# Side-chain replacements in a nanobody against an EfeO-type cupredoxin-like protein

The target is an EfeO-type cupredoxin-like domain-containing protein from Shimazuella, possibly a single domain of it: MCIPLAVLAIVQLSNSTILHANTQKSSTQKTSYQEATIEVNENGYSPNQISLKVGIPAKLHFQKKSSSGCLSYLSIPDQGIHRELKSGDNIISFTPKKSGTIKFSCGMGMYHGSLILK

The starting binder is a nanobody (VHH), numbered sequentially along its chain: QVQLVETGGGSVQAGDSLTLSCAASERNVRIVAMGWYRQVPGKEREPVAALSLRDGRTNYADSVEGRFTISRDNAKNTMYLRMSSLKPEDTAVYYCAALARNRYGVLNLYWGQGTQVTVSS

The two are predicted to dock like this:
Amino acid sequence: MCIPLAVLAIVQLSNSTILHANTQKSSTQKTSYQEATIEVNENGYSPNQISLKVGIPAKLHFQKKSSSGCLSYLSIPDQGIHRELKSGDNIISFTPKKSGTIKFSCGMGMYHGSLILK
Amino acid sequence: QVQLVETGGGSVQAGDSLTLSCAASERNVRIVAMGWYRQVPGKEREPVAALSLRDGRTNYADSVEGRFTISRDNAKNTMYLRMSSLKPEDTAVYYCAALARNRYGVLNLYWGQGTQVTVSS
């Protein structure tokens, strides 16, 4: 009743440990930028959590789908941003400088989102 | 600049109603939205209700929907929060807030000094 064989798949595991270093090739260059799209609709922000890398310039596309009182305004206090959103694409740019969480909201704070910086 | 003065706070019992007022006076800016926040000691300030002056739309926190009503008297430049069916968990300092645009198009958020609401069971 022992372990039947000492056949180790270590060799096969070694062959499959090649990292996908190029998963970020088109967007991971330090001189390039990172992008995210956030839909602004009657239910708030979708997605309402966005991950960004520290040290890489970011372009956030707030795509306003419909008019809504609070959602006509965007606030990102950590970045000093308070903007009125137009219909369609609204671009917010900044470079995250340290890890953590930055909150964003509509003008009076009724809808929320988070930028997770790592 | 915007000055916001809250009135109407006080102590009441659970189930009572109370109306808060926020008189606004602005100079060299235009208010585009107003609202109410509340804060329990040791917690972050949380939004309660908001009113857009652009289109008149209102929003409420889930915890107060159906019990609280925000409104504004444009002639008096005064915003109100009618609070009904008050619960002990509504006990907080209530702050008036206004979002205003200056002559350069920059939006800033302004705060009142707050008014205490205490709801006893």
């Amino acid at each position: 009743m022992c372990i039947p064989l000492a056949v180790l798949a270590i060799v096969q595991l070694s062959n499959s440990t090649i990292l996908h270093a190029n998963t970020q090739k088109s967007s991971t260059q330090k001189t390039s930028y990172q992008e995210a799209t956030i839909e602004v609709n009657e239910n708030g922000y979708s997605p309402n959590q966005i991950s960004l890398k520290v040290g890489i310039p970011a372009k956030l596309h707030f795509q306003k789908k419909s008019s809504s009182g609070c959602l006509s305004y965007l606030s990102i206090p950590d970045q000093g941003i308070h903007r009125e959103l137009k219909s369609g694409d609204n671009i917010i740019s900044f470079t995250p400088k340290k890890s953590g969480t930055i909150k964003f909201s509509c003008g009076m704070g009724m809808y929320h989102g988070s930028l997770i910086l790592k | 600049q915007v000055q916001l003065v809250e009135t109407g706070g006080g102590s009441v019992q659970a189930g009572d109603s109370l109306t808060l007022s926020c008189a606004a006076s602005e100079r060299n800016v235009r208010i585009v939205a107003m609202g109410w926040y509340r804060q329990v000691p040791g917690k972050e300030r949380e939004p309660v209700a908001a009113l857009s002056l652009r289109d008149g739309r209102t929003n409420y926190a889930d915890s107060v929907e159906g019990r609280f009503t925000i409104s504004r008297d444009n002639a008096k430049n005064t915003m109100y929060l009618r609070m009904s069916s008050l619960k002990p968990e509504d006990t907080a300092v209530y702050y008036c807030a206004a979002l205003a645009r200056n002559r350069y198009g920059v939006l800033n958020l302004y705060w009142g000094q707050g008014t205490q609401v205490t709801v006893s069971s």

Every structure and every change in binding described here is computed, not measured.

1. After G35S, the binder is predicted to hold the target more loosely than does the template, the best design so far and here the starting sequence. G35, in CDR1, only grazes M108 in a target loop, whereas serine packs against it. The added contact brings no benefit, which suggests that the methionine needs the space glycine leaves open. The replacement is dropped.

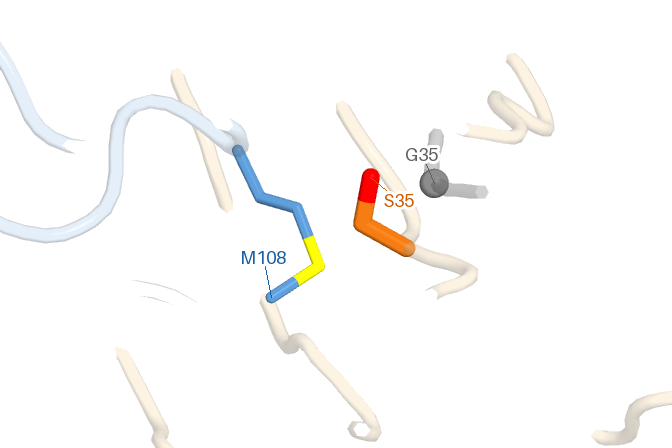
G35S beside target M108, with the old side chain in gray, the new one in orange and target residues in blue. Dashes in these pictures mark polar contacts in a single prediction; the text counts only contacts that most of the models share.

2. By the model's reckoning, the R57K variant is a stronger binder than the template. In CDR2, R57 rests on target S68, while lysine lies against both S68 and G69. Elsewhere, binder L99 loses contact with target G107. A side chain without arginine's broad guanidinium group may fit more easily along this loop of small residues. The variant becomes the template.

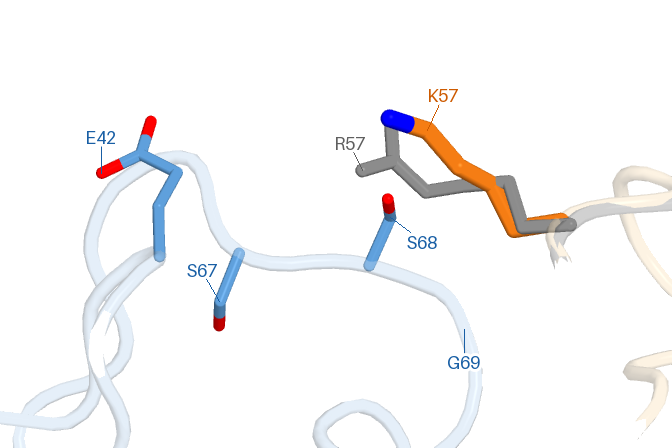
R57K with target E42, S67, S68 and G69.

3. If R30K is introduced, binding is expected to stay about the same. Neither arginine nor lysine at this CDR1 position makes lasting contact with the target, and the charge is conserved. Binder L99 regains target G107 and binder L107 loses target E84, with no evident net effect. The template keeps R30.

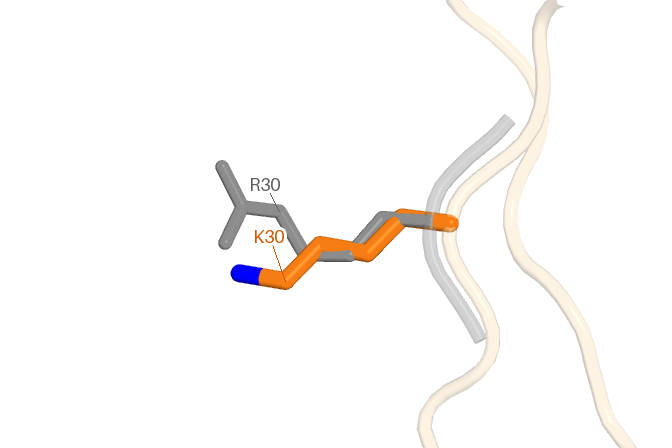
R30K, with no target residue near enough to be drawn.

4. With G35Q, the predicted hold on the target is far looser than the template's. Glycine lightly touches target M108, but the glutamine variant yields no reliable bound arrangement, so its contacts cannot be described. A site that disfavors serine probably has even less room for a longer polar side chain. G35 stays.

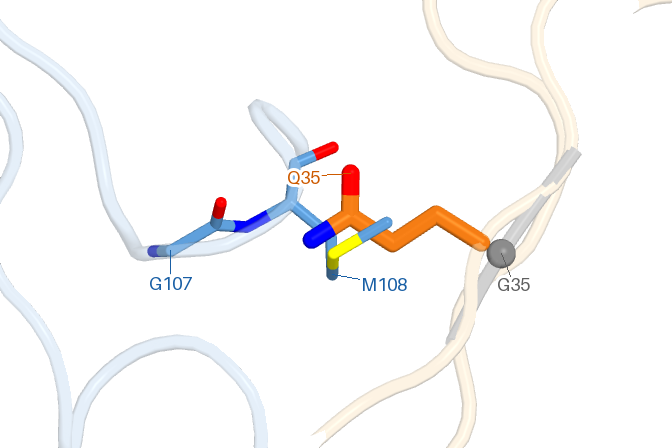
G35Q near target G107 and M108, with the variant laid onto the template's pose.

5. The L99Y variant is modelled as a weaker binder than the template. L99, in CDR3, packs against Y73 on a target strand. Tyrosine keeps that contact and also reaches target G107, but binder L107 loses its packing on target R83 and E84. The larger ring appears to gain its contact at the expense of another part of CDR3. L99 is retained.

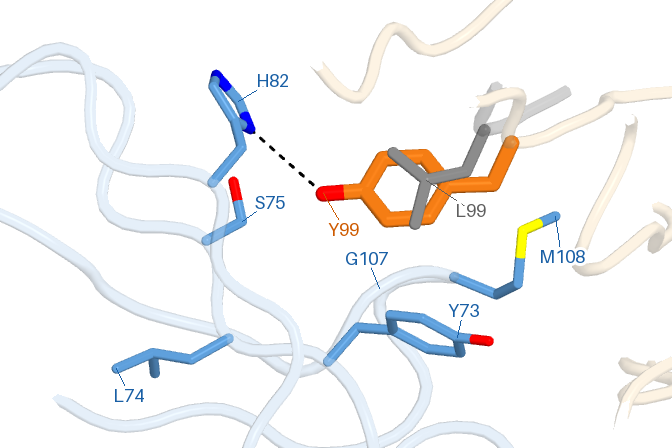
L99Y among target Y73, L74, S75, H82, G107 and M108.

6. If R54S/L109K is introduced, binding is predicted to improve. In CDR2, R54 forms a salt bridge with target E84, while serine gives this up and merely brushes target Y73. In CDR3, L109 packs on target M108; lysine preserves that packing and adds a hydrogen bond to the backbone of target G107. Binder A97 also comes to rest on M108.

Lysine plausibly suits this site because its hydrocarbon stem can lie against methionine while its amino group reaches a backbone carbonyl. Neither replacement is tested alone, however, so the gain belongs to the pair. Both pass into the template.

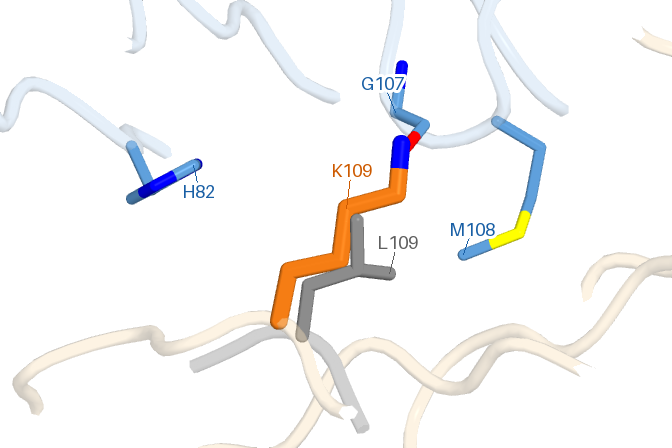
L109K with target H82, G107 and M108.

7. After G35M/L107Y, the binder is computed to hold the target far more loosely than the template does. In the template, G35 borders target M108, and L107 in CDR3 lies across target Y73, H82, R83 and E84. The variant has no dependable pose. Both replacements add bulk, and the earlier changes at binder position 35 make crowding there a reasonable suspicion, but this step cannot separate the two. Neither is kept.

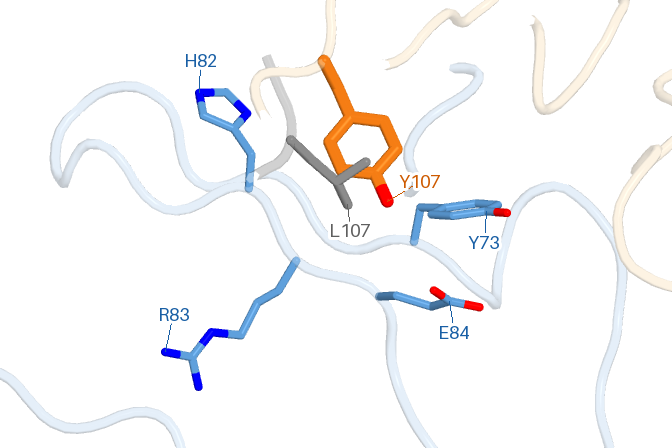
L107Y with target Y73, H82, R83 and E84.

8. The model rates the S54Y variant a weaker binder than the template. Serine just touches target Y73, whereas tyrosine finds no steady partner, and binder A97 loses its packing on target M108. An aromatic ring placed near Y73 therefore need not stack on it. The local contacts do little to explain the loss, and S54 stays.

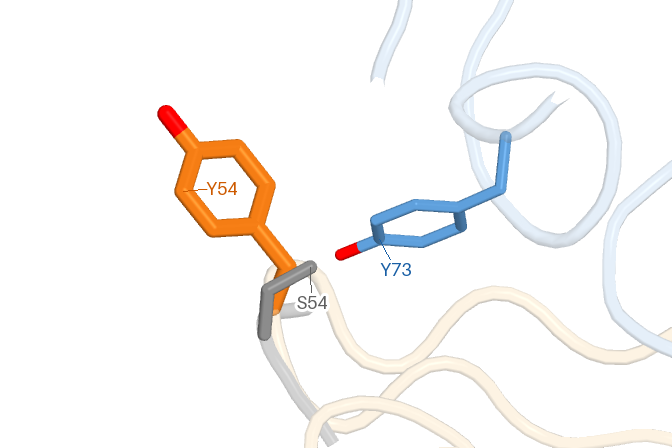
S54Y near target Y73.

9. If L107Y is introduced alone, binding is expected to weaken. The tyrosine packs on target Y73 and E84 and forms a hydrogen bond with E84, but gives up leucine's contacts with target H82 and R83. Binder R101 loses its salt bridge to E84, and binder A97 comes away from target M108. The new hydrogen bond seems a poor exchange for broad packing and an ion pair. The loss is smaller than in step 7, implying that G35M adds to the damage there. The template keeps L107.

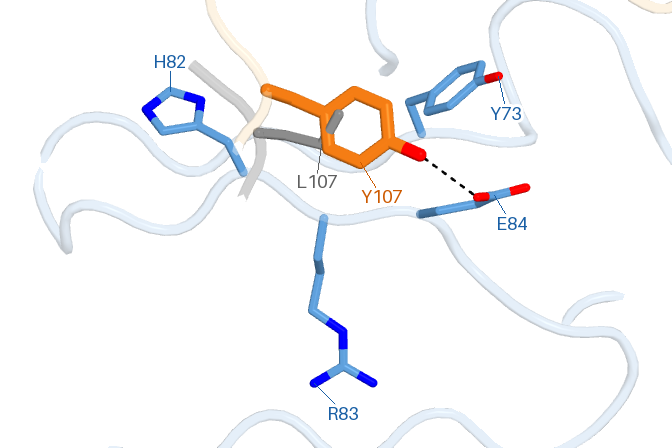
L107Y with target Y73, H82, R83 and E84.

10. After G35R, the binder's predicted grip is far looser than the template's. Glycine's light touch on target M108 gives way to a complex that cannot be placed with confidence. Arginine is long and charged, and the result agrees with the inference that the space beside the methionine must stay open. The replacement is discarded.

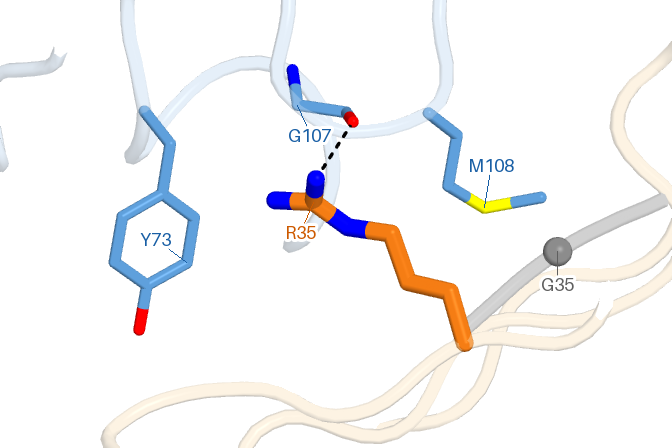
G35R with target Y73, G107 and M108.

11. By the model's reckoning, the A33L variant binds more strongly than the template. A33, in CDR1, scarcely reaches target M108 in the template. Leucine packs against target C70, Y73, G107 and M108, spanning a short helix, a strand and a loop. Its branched, nonpolar side chain appears to fill a largely hydrophobic hollow that alanine leaves vacant. Added bulk thus has opposite effects at binder positions 33 and 35, although both border the same methionine. L33 joins the template.

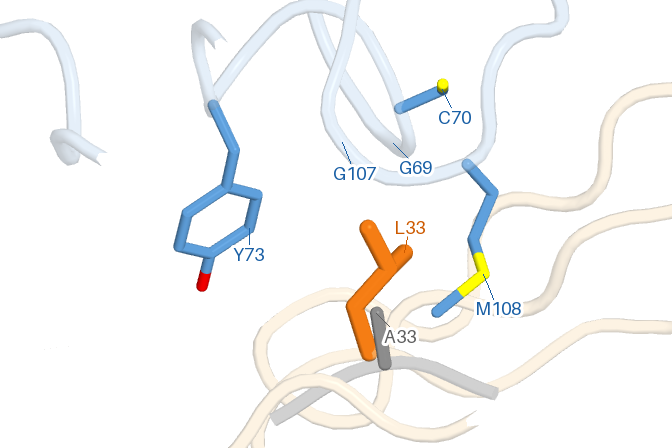
A33L among target G69, C70, Y73, G107 and M108.

12. If L99S/K109V is introduced, binding is predicted to weaken greatly. L99 packs on target Y73 and H82 in the current template, while serine offers only a hydrogen bond to H82. Valine at binder position 109 touches target H82 in place of lysine's packing on target M108 and its hydrogen bond to the backbone of target G107. The salt bridge from binder framework residue E44 to target K103 also disappears. The shorter side chains probably leave CDR3 less well anchored, though their separate shares are unknown. Both are dropped.

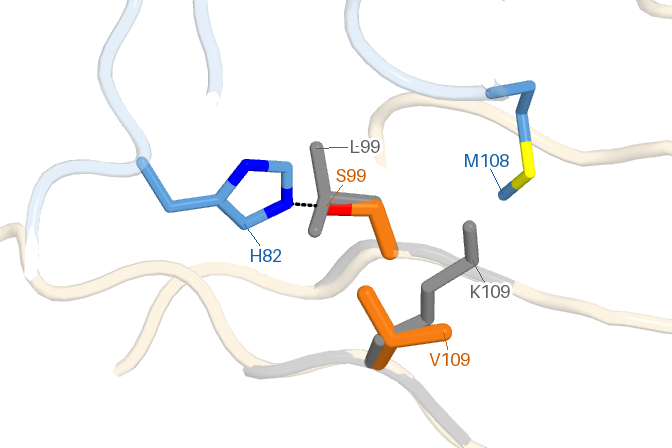
L99S/K109V with target H82 and M108, with the old binder laid onto the new pose.

13. With L33A/K57R, which restores two starting residues, the modelled hold is far looser than the template's. Alanine gives up leucine's packing on target C70, Y73 and G107 and only skims target M108. Arginine forms a hydrogen bond with target S68 in place of lysine's packing on S68 and G69, and binder A97 loses contact with M108. The result is consistent with steps 2 and 11, where each forward replacement helps on its own. L33 and K57 remain.

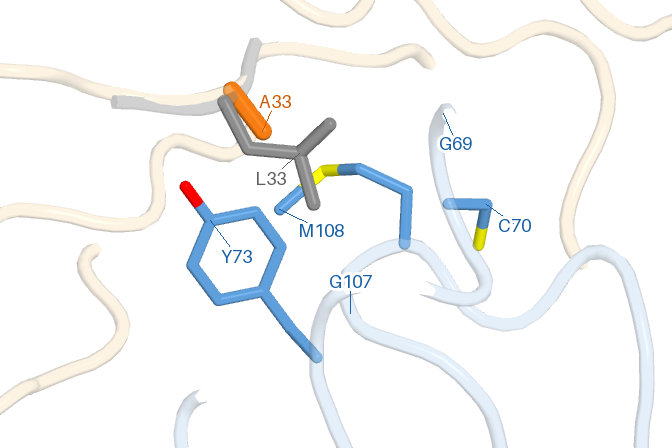
L33A among target G69, C70, Y73, G107 and M108.

14. The G35S/L107I variant is computed to be a much weaker binder than the template. No trustworthy pose emerges, so the fate of G35's slight contact with target M108, and of L107's packing on target Y73, H82, R83 and E84, is unknown. G35S is already unfavorable in step 1, on an earlier template. Isoleucine branches closer to the backbone than leucine and may fit differently, but it is not tested alone. Neither replacement is carried forward.

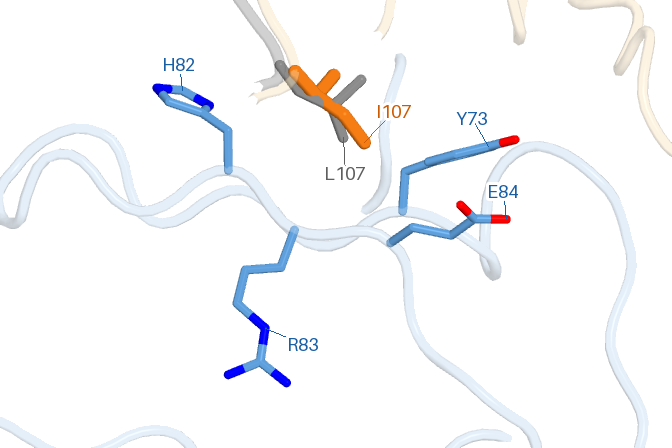
L107I with target Y73, H82, R83 and E84.

15. If A97G is introduced, binding is expected to weaken sharply. The methyl group of A97, at the base of CDR3, packs on target M108, which glycine hardly touches. Binder K109 also loses its packing on M108, and binder E44 its salt bridge to target K103. So wide an effect suggests that the methyl helps seat the methionine, although glycine's flexibility may also loosen CDR3. A97 is retained.

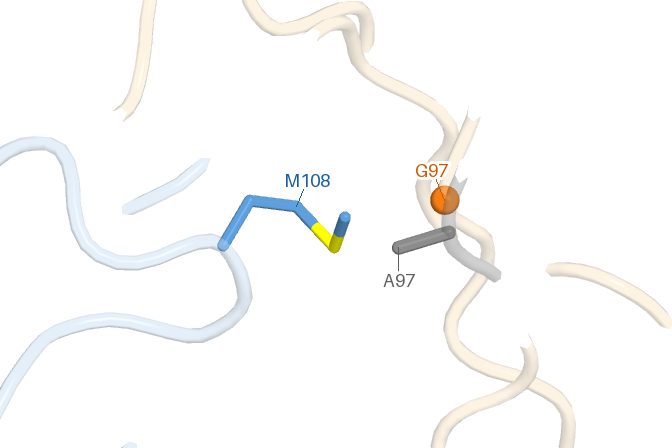
A97G beside target M108.

16. After L33Y, the binder is predicted to hold on far more loosely than the template. Leucine fits among target C70, Y73, G107 and M108, whereas the tyrosine variant cannot be positioned reliably. The hollow that alanine underfills is probably too small, or the wrong shape, for a rigid ring bearing a hydroxyl. L33 stays.

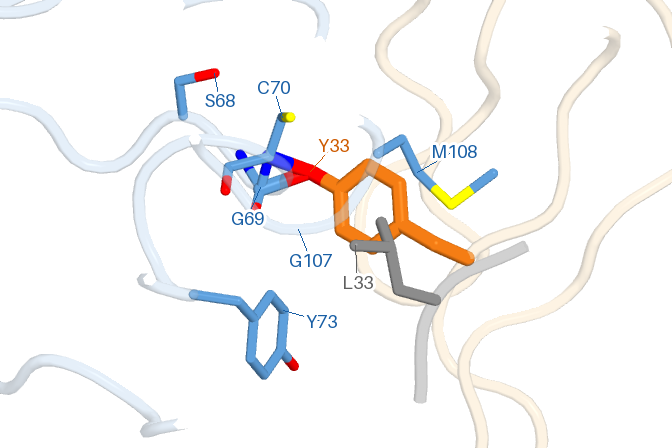
L33Y with target S68, G69, C70, Y73, G107 and M108.

17. By the model's reckoning, the K57E variant is about as good a binder as the template. Lysine packs on target S68 and G69, while glutamate only brushes them. Since reversing the charge and loosening the contact make little difference, the gain in step 2 may owe more to removing arginine than to any particular interaction of lysine. The template keeps K57.

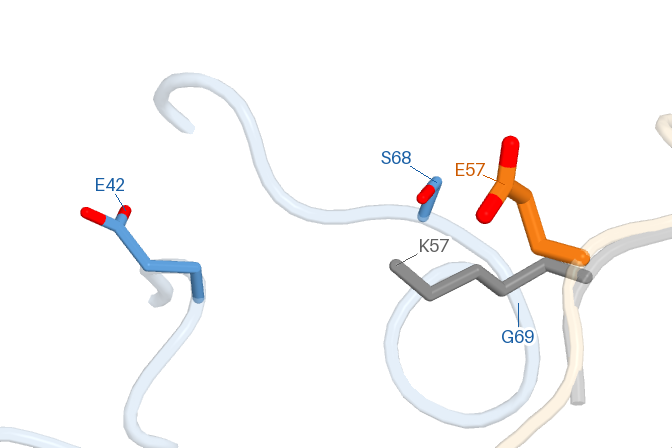
K57E with target E42, S68 and G69.

The best design overall is the template reached in step 11. It carries A33L/R54S/R57K/L109K, has a confidently modelled interface, and is predicted to bind far better than the starting nanobody.

Final sequence: QVQLVETGGGSVQAGDSLTLSCAASERNVRIVLMGWYRQVPGKEREPVAALSLSDGKTNYADSVEGRFTISRDNAKNTMYLRMSSLKPEDTAVYYCAALARNRYGVLNKYWGQGTQVTVSS

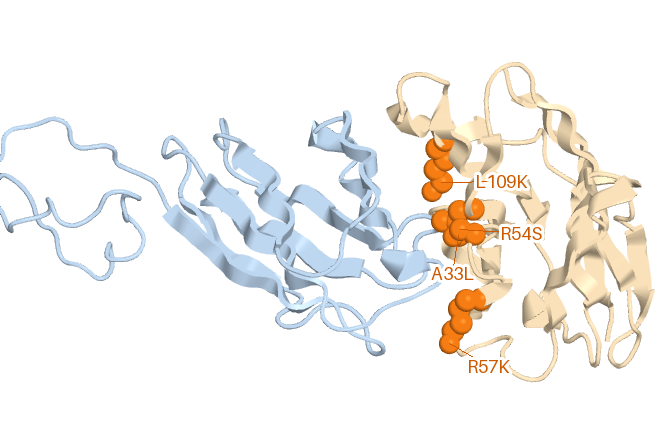
The whole final complex, with the target in pale blue, the binder in pale orange and the side chains that differ from the start as orange spheres.

The predictions favor a binder that closely surrounds target M108 and its loop. On the binder, this calls for a medium-sized aliphatic residue, leucine, at position 33, no side chain at 35, and alanine's methyl at 97. Lysine at 109 supplies both packing and a hydrogen bond to the target backbone, though its benefit is seen only together with S54. Binder Y37, P47, A50 and N59 complete the contacts with target residues M108 to M110, but their importance is not tested.

On the target strands bearing Y73 and H82 to E84, the predictions favor leucines at binder positions 99 and 107. The best design also keeps salt bridges from binder R101 to target E84 and from binder E44 to target K103. Near target S68 and G69, binder position 57 accepts lysine or glutamate, with arginine less favored, and binder position 30 tolerates either basic residue.

The changes to avoid, by these predictions, are adding a side chain at binder position 35, placing tyrosine at 33, 54, 99 or 107, shrinking the residue at 33 or 97, and shortening 99 and 109 together. A new contact or hydrogen bond appears to be of little use against this target when it costs the packing already in place.